A minibinder on the helices of a GreA/GreB family elongation factor

Target, a GreA/GreB family elongation factor from Myxococcia, possibly a single domain of it: MDVKSHFIEELKQVYRDRIASAGRAESEAAAEADQVHADARQREDAKSAAMLGRLESGHRRRRRQAVAEMESLLEFAEKGLRRFAAADRVDLGALVDVRIEDDGGEEERTLFFLPVGAGAELAGPGGDGWVQVVTPRSPVGKALLRARAGDSFEIVIDGRDREWTVVDVG
Starting binder, a 66-residue minibinder: SKVKEDALAYARELIKNYDLDRVEQIMSMLDYLDKNHPGATFEEQLEAIEYALVQAGRMKPGYLVN

All structures and binding outcomes on this page are computed predictions; nothing here has been measured. Whether any of these designs binds in reality is unknown.

The site lies on helical parts of the target: one stretch from E9 to A20, another from R60 to E78. It is heavily charged but has greasy spots. K12, R16, R60, R63 and R64 are positive, E9, E71, E75 and E78 are negative, and I19, A20, V67, A68, M70 and L74 offer nonpolar surface.

The starting binder meets this site with helix 2, helix 3 and its C-terminal loop. On helix 2, R22 pairs with the target's E71, E24 with R64, D31 with R60 and D34 with R63, while V23, I26, M27 and L30 lie against the same target helix. On helix 3, F42 sits on R16, I19 and A20, and L46 on R16. In the loop, K60 pairs with E78, Y63 reaches E71, L74 and E78, and L64 makes a backbone H-bond to R16. Each step below changes the reference, meaning the best design so far.

Step 1 is R22D, on helix 2. Looking at R22D, the predicted binding verdict is strongly unfavorable, and the reference stays. R22 lies along the target's E71 and forms a salt bridge with it. D22 has no settled position in the model. The likely reason is charge: aspartate puts a negative group where the target is already negative.

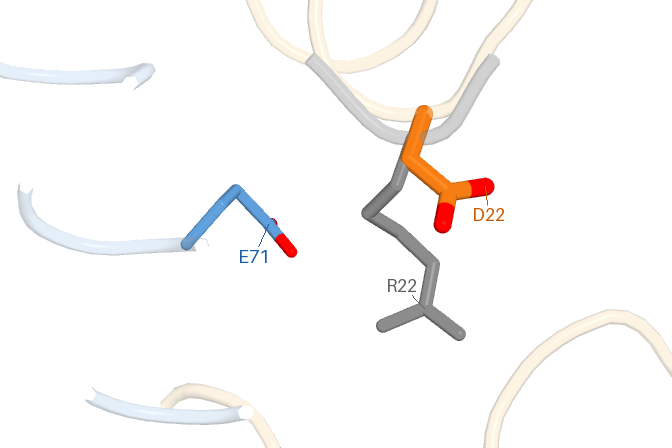
R22D beside the target's E71, with the old side chain in gray, the new one in orange and the target residue in blue. Each close-up shows one of several predicted models, with close polar atoms joined by dashes; only those that persist from model to model count as bonds in the text.

Step 2 is Y63L, in the C-terminal loop. Computed Y63L vs. the reference; outcome positive for binding, by a plain margin, so Y63L is carried forward. Y63 makes an H-bond to the target's E71 and touches E71, L74 and E78. L63 gives up E71, keeps L74 and E78, and gains a backbone H-bond to K12. Nearby, R22 now also pairs with E78, L64 reaches M70, and N66 H-bonds to E9. A compact nonpolar side chain probably suits the surface around L74 better than a polar-tipped ring.

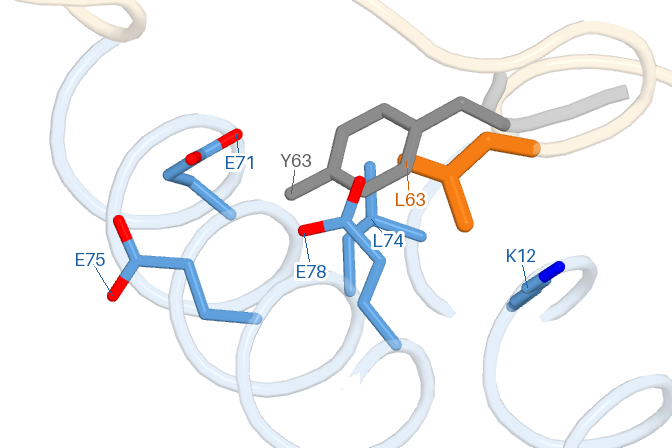
Y63L with the target's K12, E71, L74, E75 and E78.

Step 3 is K60P/L63F, two changes in the same loop. Binding-wise, the K60P/L63F variant is predicted to be badly impaired, and the reference stays. K60 is only loosely near the target's E78, and so is P60. F63 keeps the backbone H-bond to K12 and the contact with L74, but trades E78 for E71. The surroundings lose R22's pairing with E78, L64's contact with M70 and N66's H-bond to E9. The two changes come together, so neither can be blamed alone.

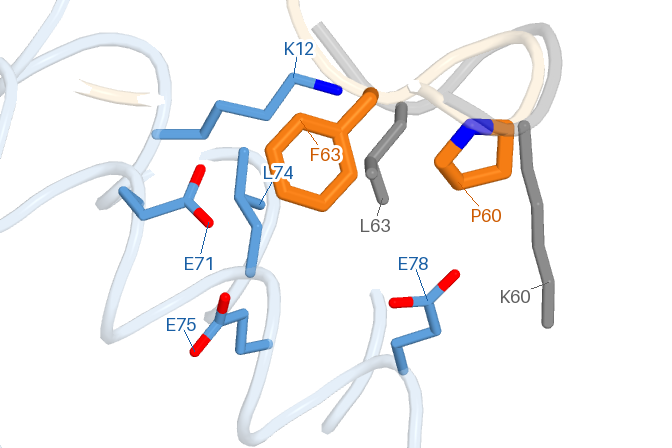
K60P/L63F with the target's K12, E71, L74, E75 and E78.

Step 4 is F42Y, on helix 3. F42Y — predicted call: much worse, and it is dropped. F42 rests on the target's R16, I19 and A20. Y42 shifts to A20 and G23, with H-bonds to the backbone of G23 and to S27, and N66 loses its H-bond to E9. The new polar contacts apparently don't repay the lost contact with I19 and R16.

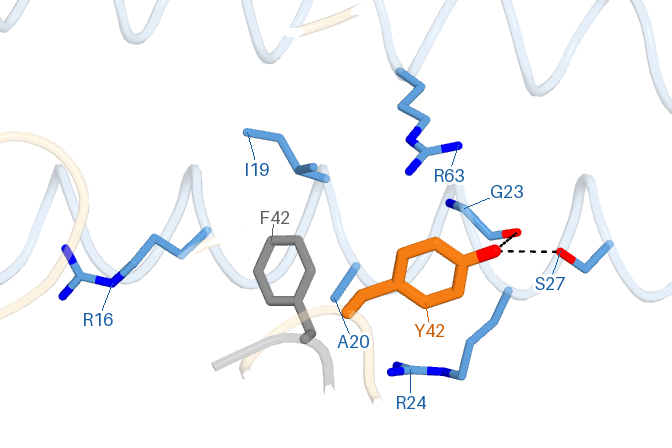
F42Y near the target's R16, I19, A20, G23, R24, S27 and R63.

Step 5 is D31T/N66L, one change on helix 2 and one at the C-terminus. Looking at D31T/N66L, the predicted binding verdict is strongly unfavorable, so the reference is unchanged. D31 forms a salt bridge with the target's R60, and N66 an H-bond with E9. Neither T31 nor L66 settles into a reliable position. Threonine has no charge to offer R60, which may contribute, but the pair doesn't show which change matters more.

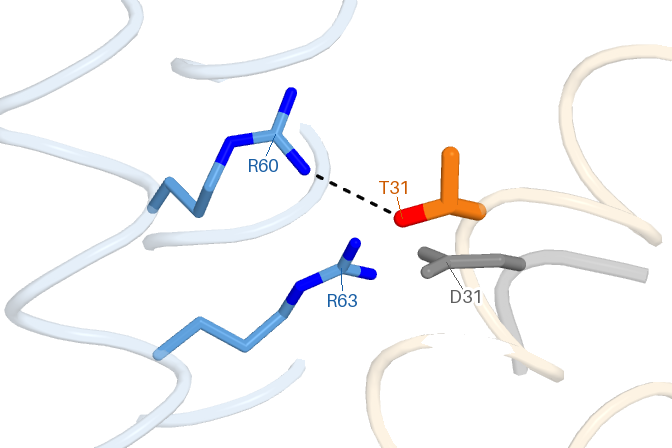
D31T near the target's R60 and R63.

Step 6 is I26L, on helix 2. Computed I26L vs. the reference; outcome positive for binding, again by a plain margin, and L26 is carried forward. Both side chains rest on the target's V67, and the variant even loses the H-bond between N66 and E9. The listed contacts therefore don't explain the gain; at most, they show that leucine keeps the greasy contact.

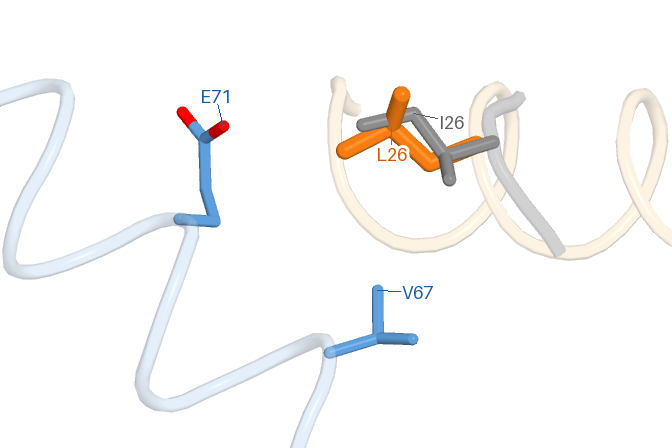
I26L with the target's V67 and E71.

Step 7 is E24R, also on helix 2. Binding-wise, the E24R variant is predicted to be severely impaired, and E24 stays. In the reference, E24 is only loosely near the target's R64; R24 has no steady contact with the target at all. The probable problem is like charges, since arginine faces a part of the target already rich in arginine.

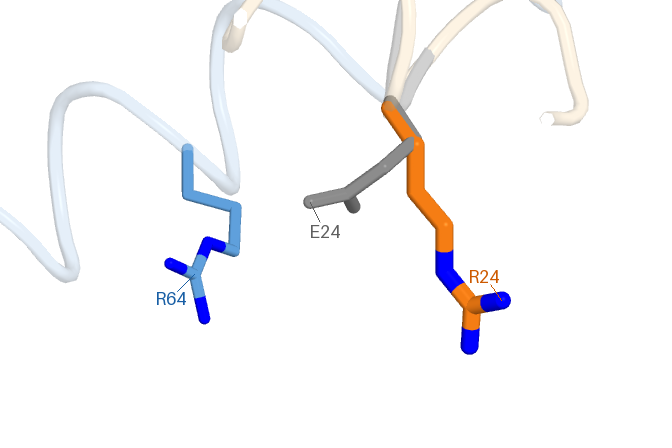
E24R beside the target's R64.

Step 8 is M27E, in the middle of helix 2. M27E — predicted call: much worse, so the reference keeps M27. M27 lies against the target's R60, R64 and V67. E27 holds on to R64 and V67 and gains a salt bridge with R63, which D31 now pairs with too. Those gains look good on paper, yet the prediction falls sharply. One possible reason is that a charged group is a poor fit beside nonpolar V67.

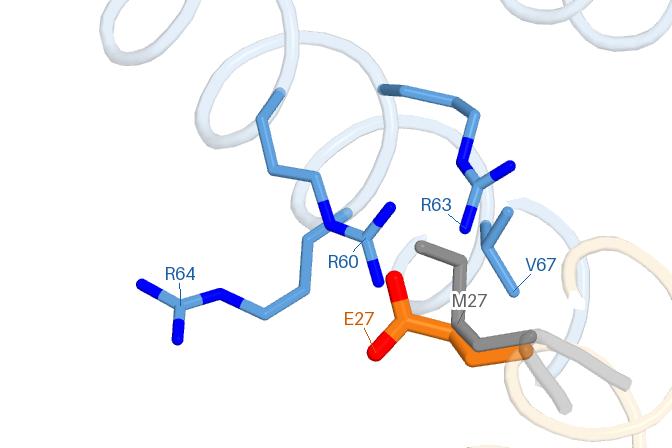
M27E with the target's R60, R63, R64 and V67.

Step 9 is L63I, returning to the loop. Looking at L63I, the predicted binding verdict is unfavorable, though less drastically than in step 8, and L63 stays. I63 keeps everything L63 has: the backbone H-bond to the target's K12 and the contacts with L74 and E78. What disappears is the neighboring contact between L64 and M70. Isoleucine is as greasy as leucine but shaped differently, so shape may matter here.

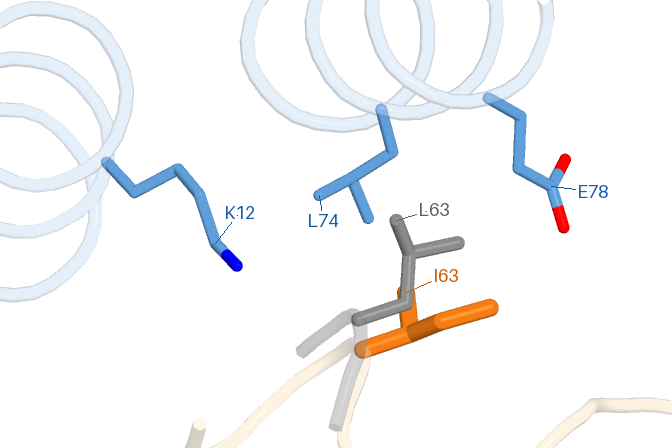
L63I with the target's K12, L74 and E78.

Step 10 is R22Q/L30W, both on helix 2. Computed R22Q/L30W vs. the reference; outcome flat for binding, so the reference stays. The binder is modelled in a different placement on the target. R22, which pairs with the target's E71 and E78, becomes a Q22 lying against R24. L30, only loosely near I19, R63 and V67, becomes a W30 resting on R16 and I19. Because the whole placement moves, the result says little about either side chain at the original site.

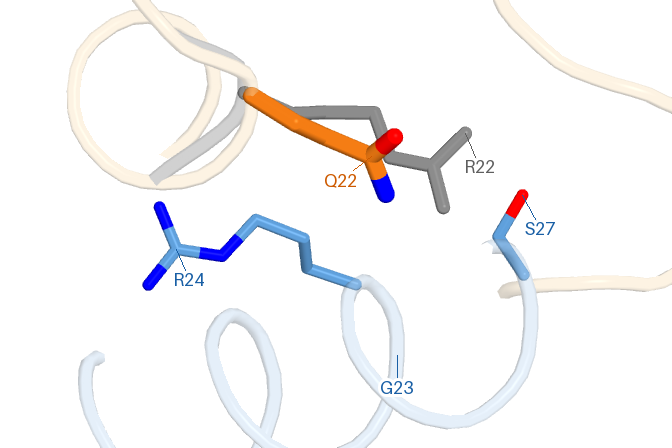
R22Q in the new placement, with the earlier binder laid over it and the target's G23, R24 and S27 shown.

Step 11 is D31S/L64Q, on helix 2 and in the loop. Binding-wise, the D31S/L64Q variant is predicted to be severely impaired, and it is not kept. D31 pairs with the target's R60; L64 touches M70 and makes a backbone H-bond to R16. Neither S31 nor Q64 has a dependable position. Serine loses the charge and glutamine the greasy surface, but this step alone can't divide the blame.

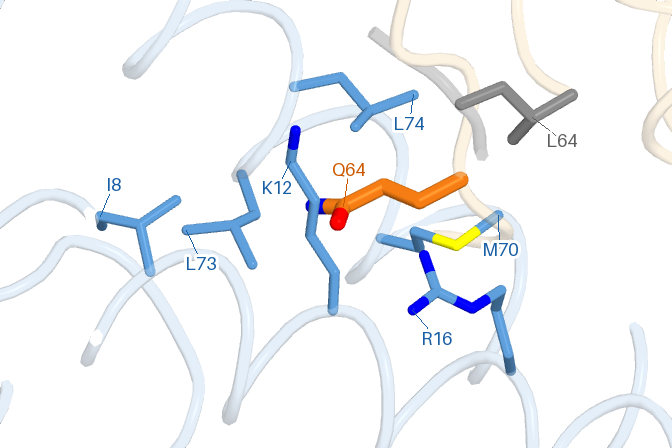
L64Q from the D31S/L64Q variant, laid onto the earlier placement near the target's I8, K12, R16, M70, L73 and L74.

Step 12 is L64Q by itself. L64Q — predicted call: much worse, and L64 stays. With D31 intact, the model still gives Q64 no trustworthy position, so L64's contacts with the target's M70 and R16 can't be counted on. Swapping leucine for a polar side chain is thus enough for a large predicted loss, probably because M70 favors a nonpolar partner. What D31S adds in step 11 remains unknown.

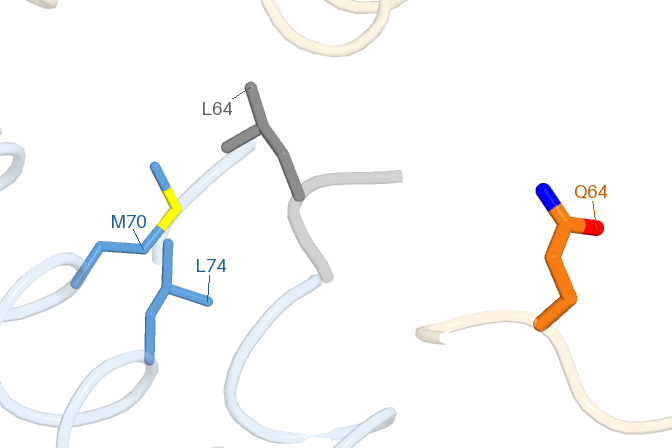
L64Q laid onto the earlier placement, with the target's M70 and L74.

Step 13 is R22Q by itself. Looking at R22Q, the predicted binding verdict is strongly unfavorable, and R22 stays in the reference. Q22 still lies against the target's E71, but the salt bridges with E71 and E78 are gone. K60 moves into contact with E78, without rescuing the prediction. Glutamine is polar but uncharged, so the missing positive charge is the likely cause.

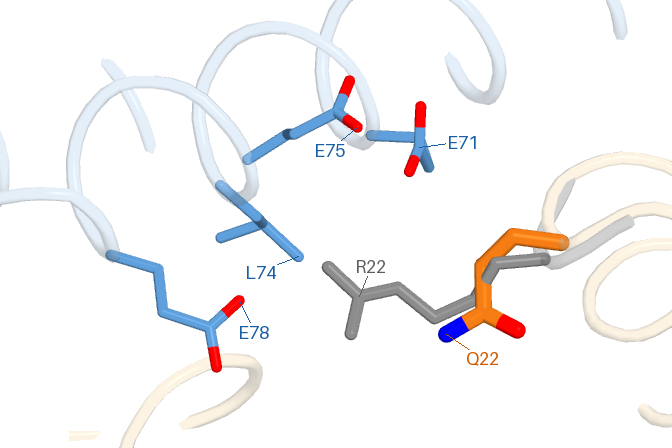
R22Q with the target's E71, L74, E75 and E78.

Step 14 is L30V, on helix 2. Computed L30V vs. the reference; outcome negative for binding, by a large margin, so L30 stays. L30 has only loose contact with the target's I19, R63 and V67, and V30 has no settled position. Valine is smaller and may fill the space less well, but such light contacts don't really account for so large a drop.

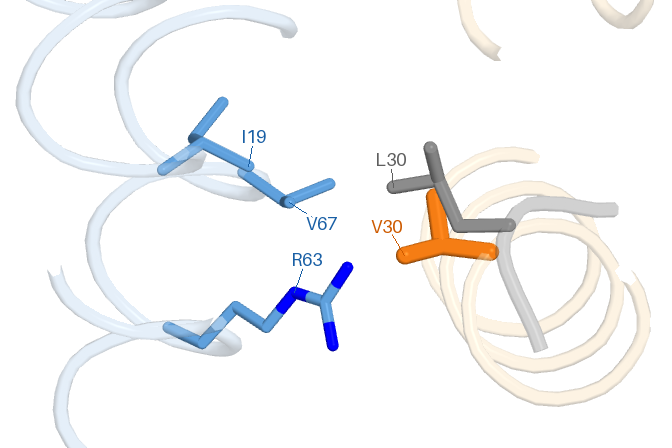
L30V near the target's I19, R63 and V67.

Step 15 is V23N/G62W, on helix 2 and in the loop. Binding-wise, the V23N/G62W variant is predicted to be severely impaired, and the reference stands. V23 rests on the target's A68 and E71, while G62 is only loosely near K12. N23 and W62 both lack a reliable position. Asparagine is a poor greasy partner for A68, but the bulky tryptophan arrives with it, so the cause stays open.

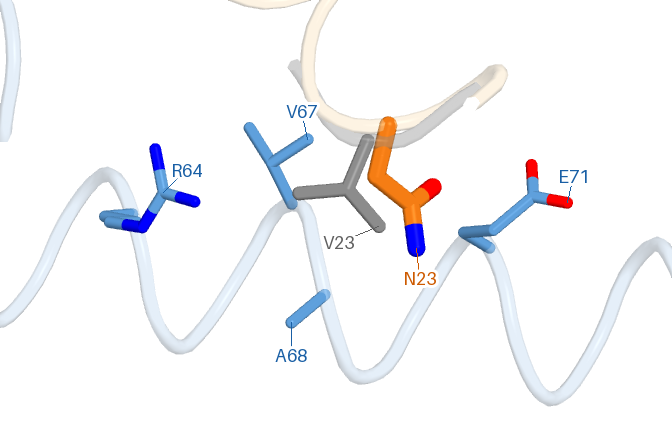
V23N laid onto the earlier placement, with the target's R64, V67, A68 and E71.

Step 16 is R22Q/M27N, both on helix 2. R22Q/M27N — predicted call: much worse, and neither change is kept. R22 pairs with the target's E71 and E78, and M27 lies against R60, R64 and V67; neither replacement is placed with confidence. R22Q alone already brings a large predicted loss in step 13, so the share due to M27N can't be read from this pair.

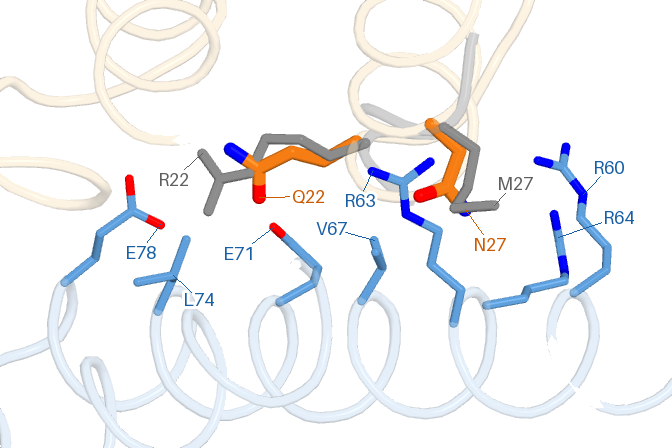
R22Q/M27N laid onto the earlier placement, with the target's R60, R63, R64, V67, E71, L74 and E78.

Step 17 is D19P/Q25L, in the loop before helix 2 and on the helix itself. Looking at D19P/Q25L, the predicted binding verdict is favorable, by a plain margin, and both changes are carried forward. Neither position has a steady contact with the target before or after, so the interface doesn't explain the gain. Any benefit may come through the binder's own structure, and the two changes are not separated.

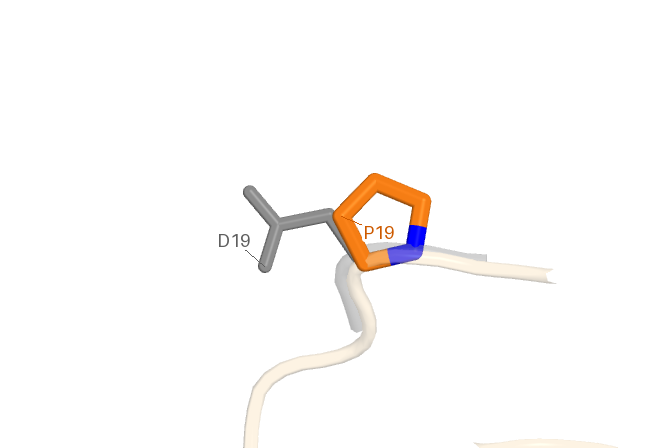
D19P in the binder, with no target residue close enough to be drawn.

The best design overall is therefore the starting binder with Y63L, I26L, D19P and Q25L. It is predicted to bind far better than the start, with a confidently modelled interface.

Final binder: SKVKEDALAYARELIKNYPLDRVELLMSMLDYLDKNHPGATFEEQLEAIEYALVQAGRMKPGLLVN

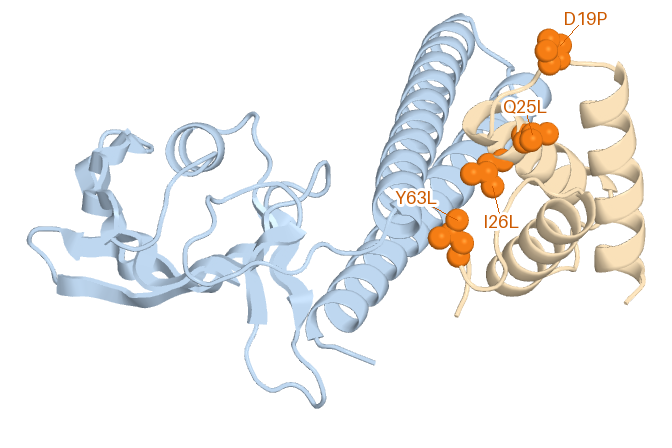
The whole final complex, with the target in pale blue, the binder in pale orange and the side chains that differ from the start as orange spheres.

What the predictions favor for this target is a binder that matches its charges and keeps its greasy contacts greasy. Position 22 wants a positive side chain facing E71 and E78; aspartate and glutamine both fare much worse there. Position 24 shouldn't be arginine so near R64. D31 and D34 face R60 and R63 with the fitting charge, but D31 is only ever changed alongside something else, and D34 is never tested.

Position 42 wants phenylalanine on R16, I19 and A20, not tyrosine. M27 against V67 is better left nonpolar, even though glutamate gains a salt bridge. Position 26 favors leucine over isoleucine, and so does position 63, where leucine also beats tyrosine. L64 should stay nonpolar beside M70. Keeping L30 is safer than valine, while tryptophan there is unresolved, as is asparagine at V23. Finally, D19P/Q25L suggests that positions away from the target can matter too, though not which of the two does the work.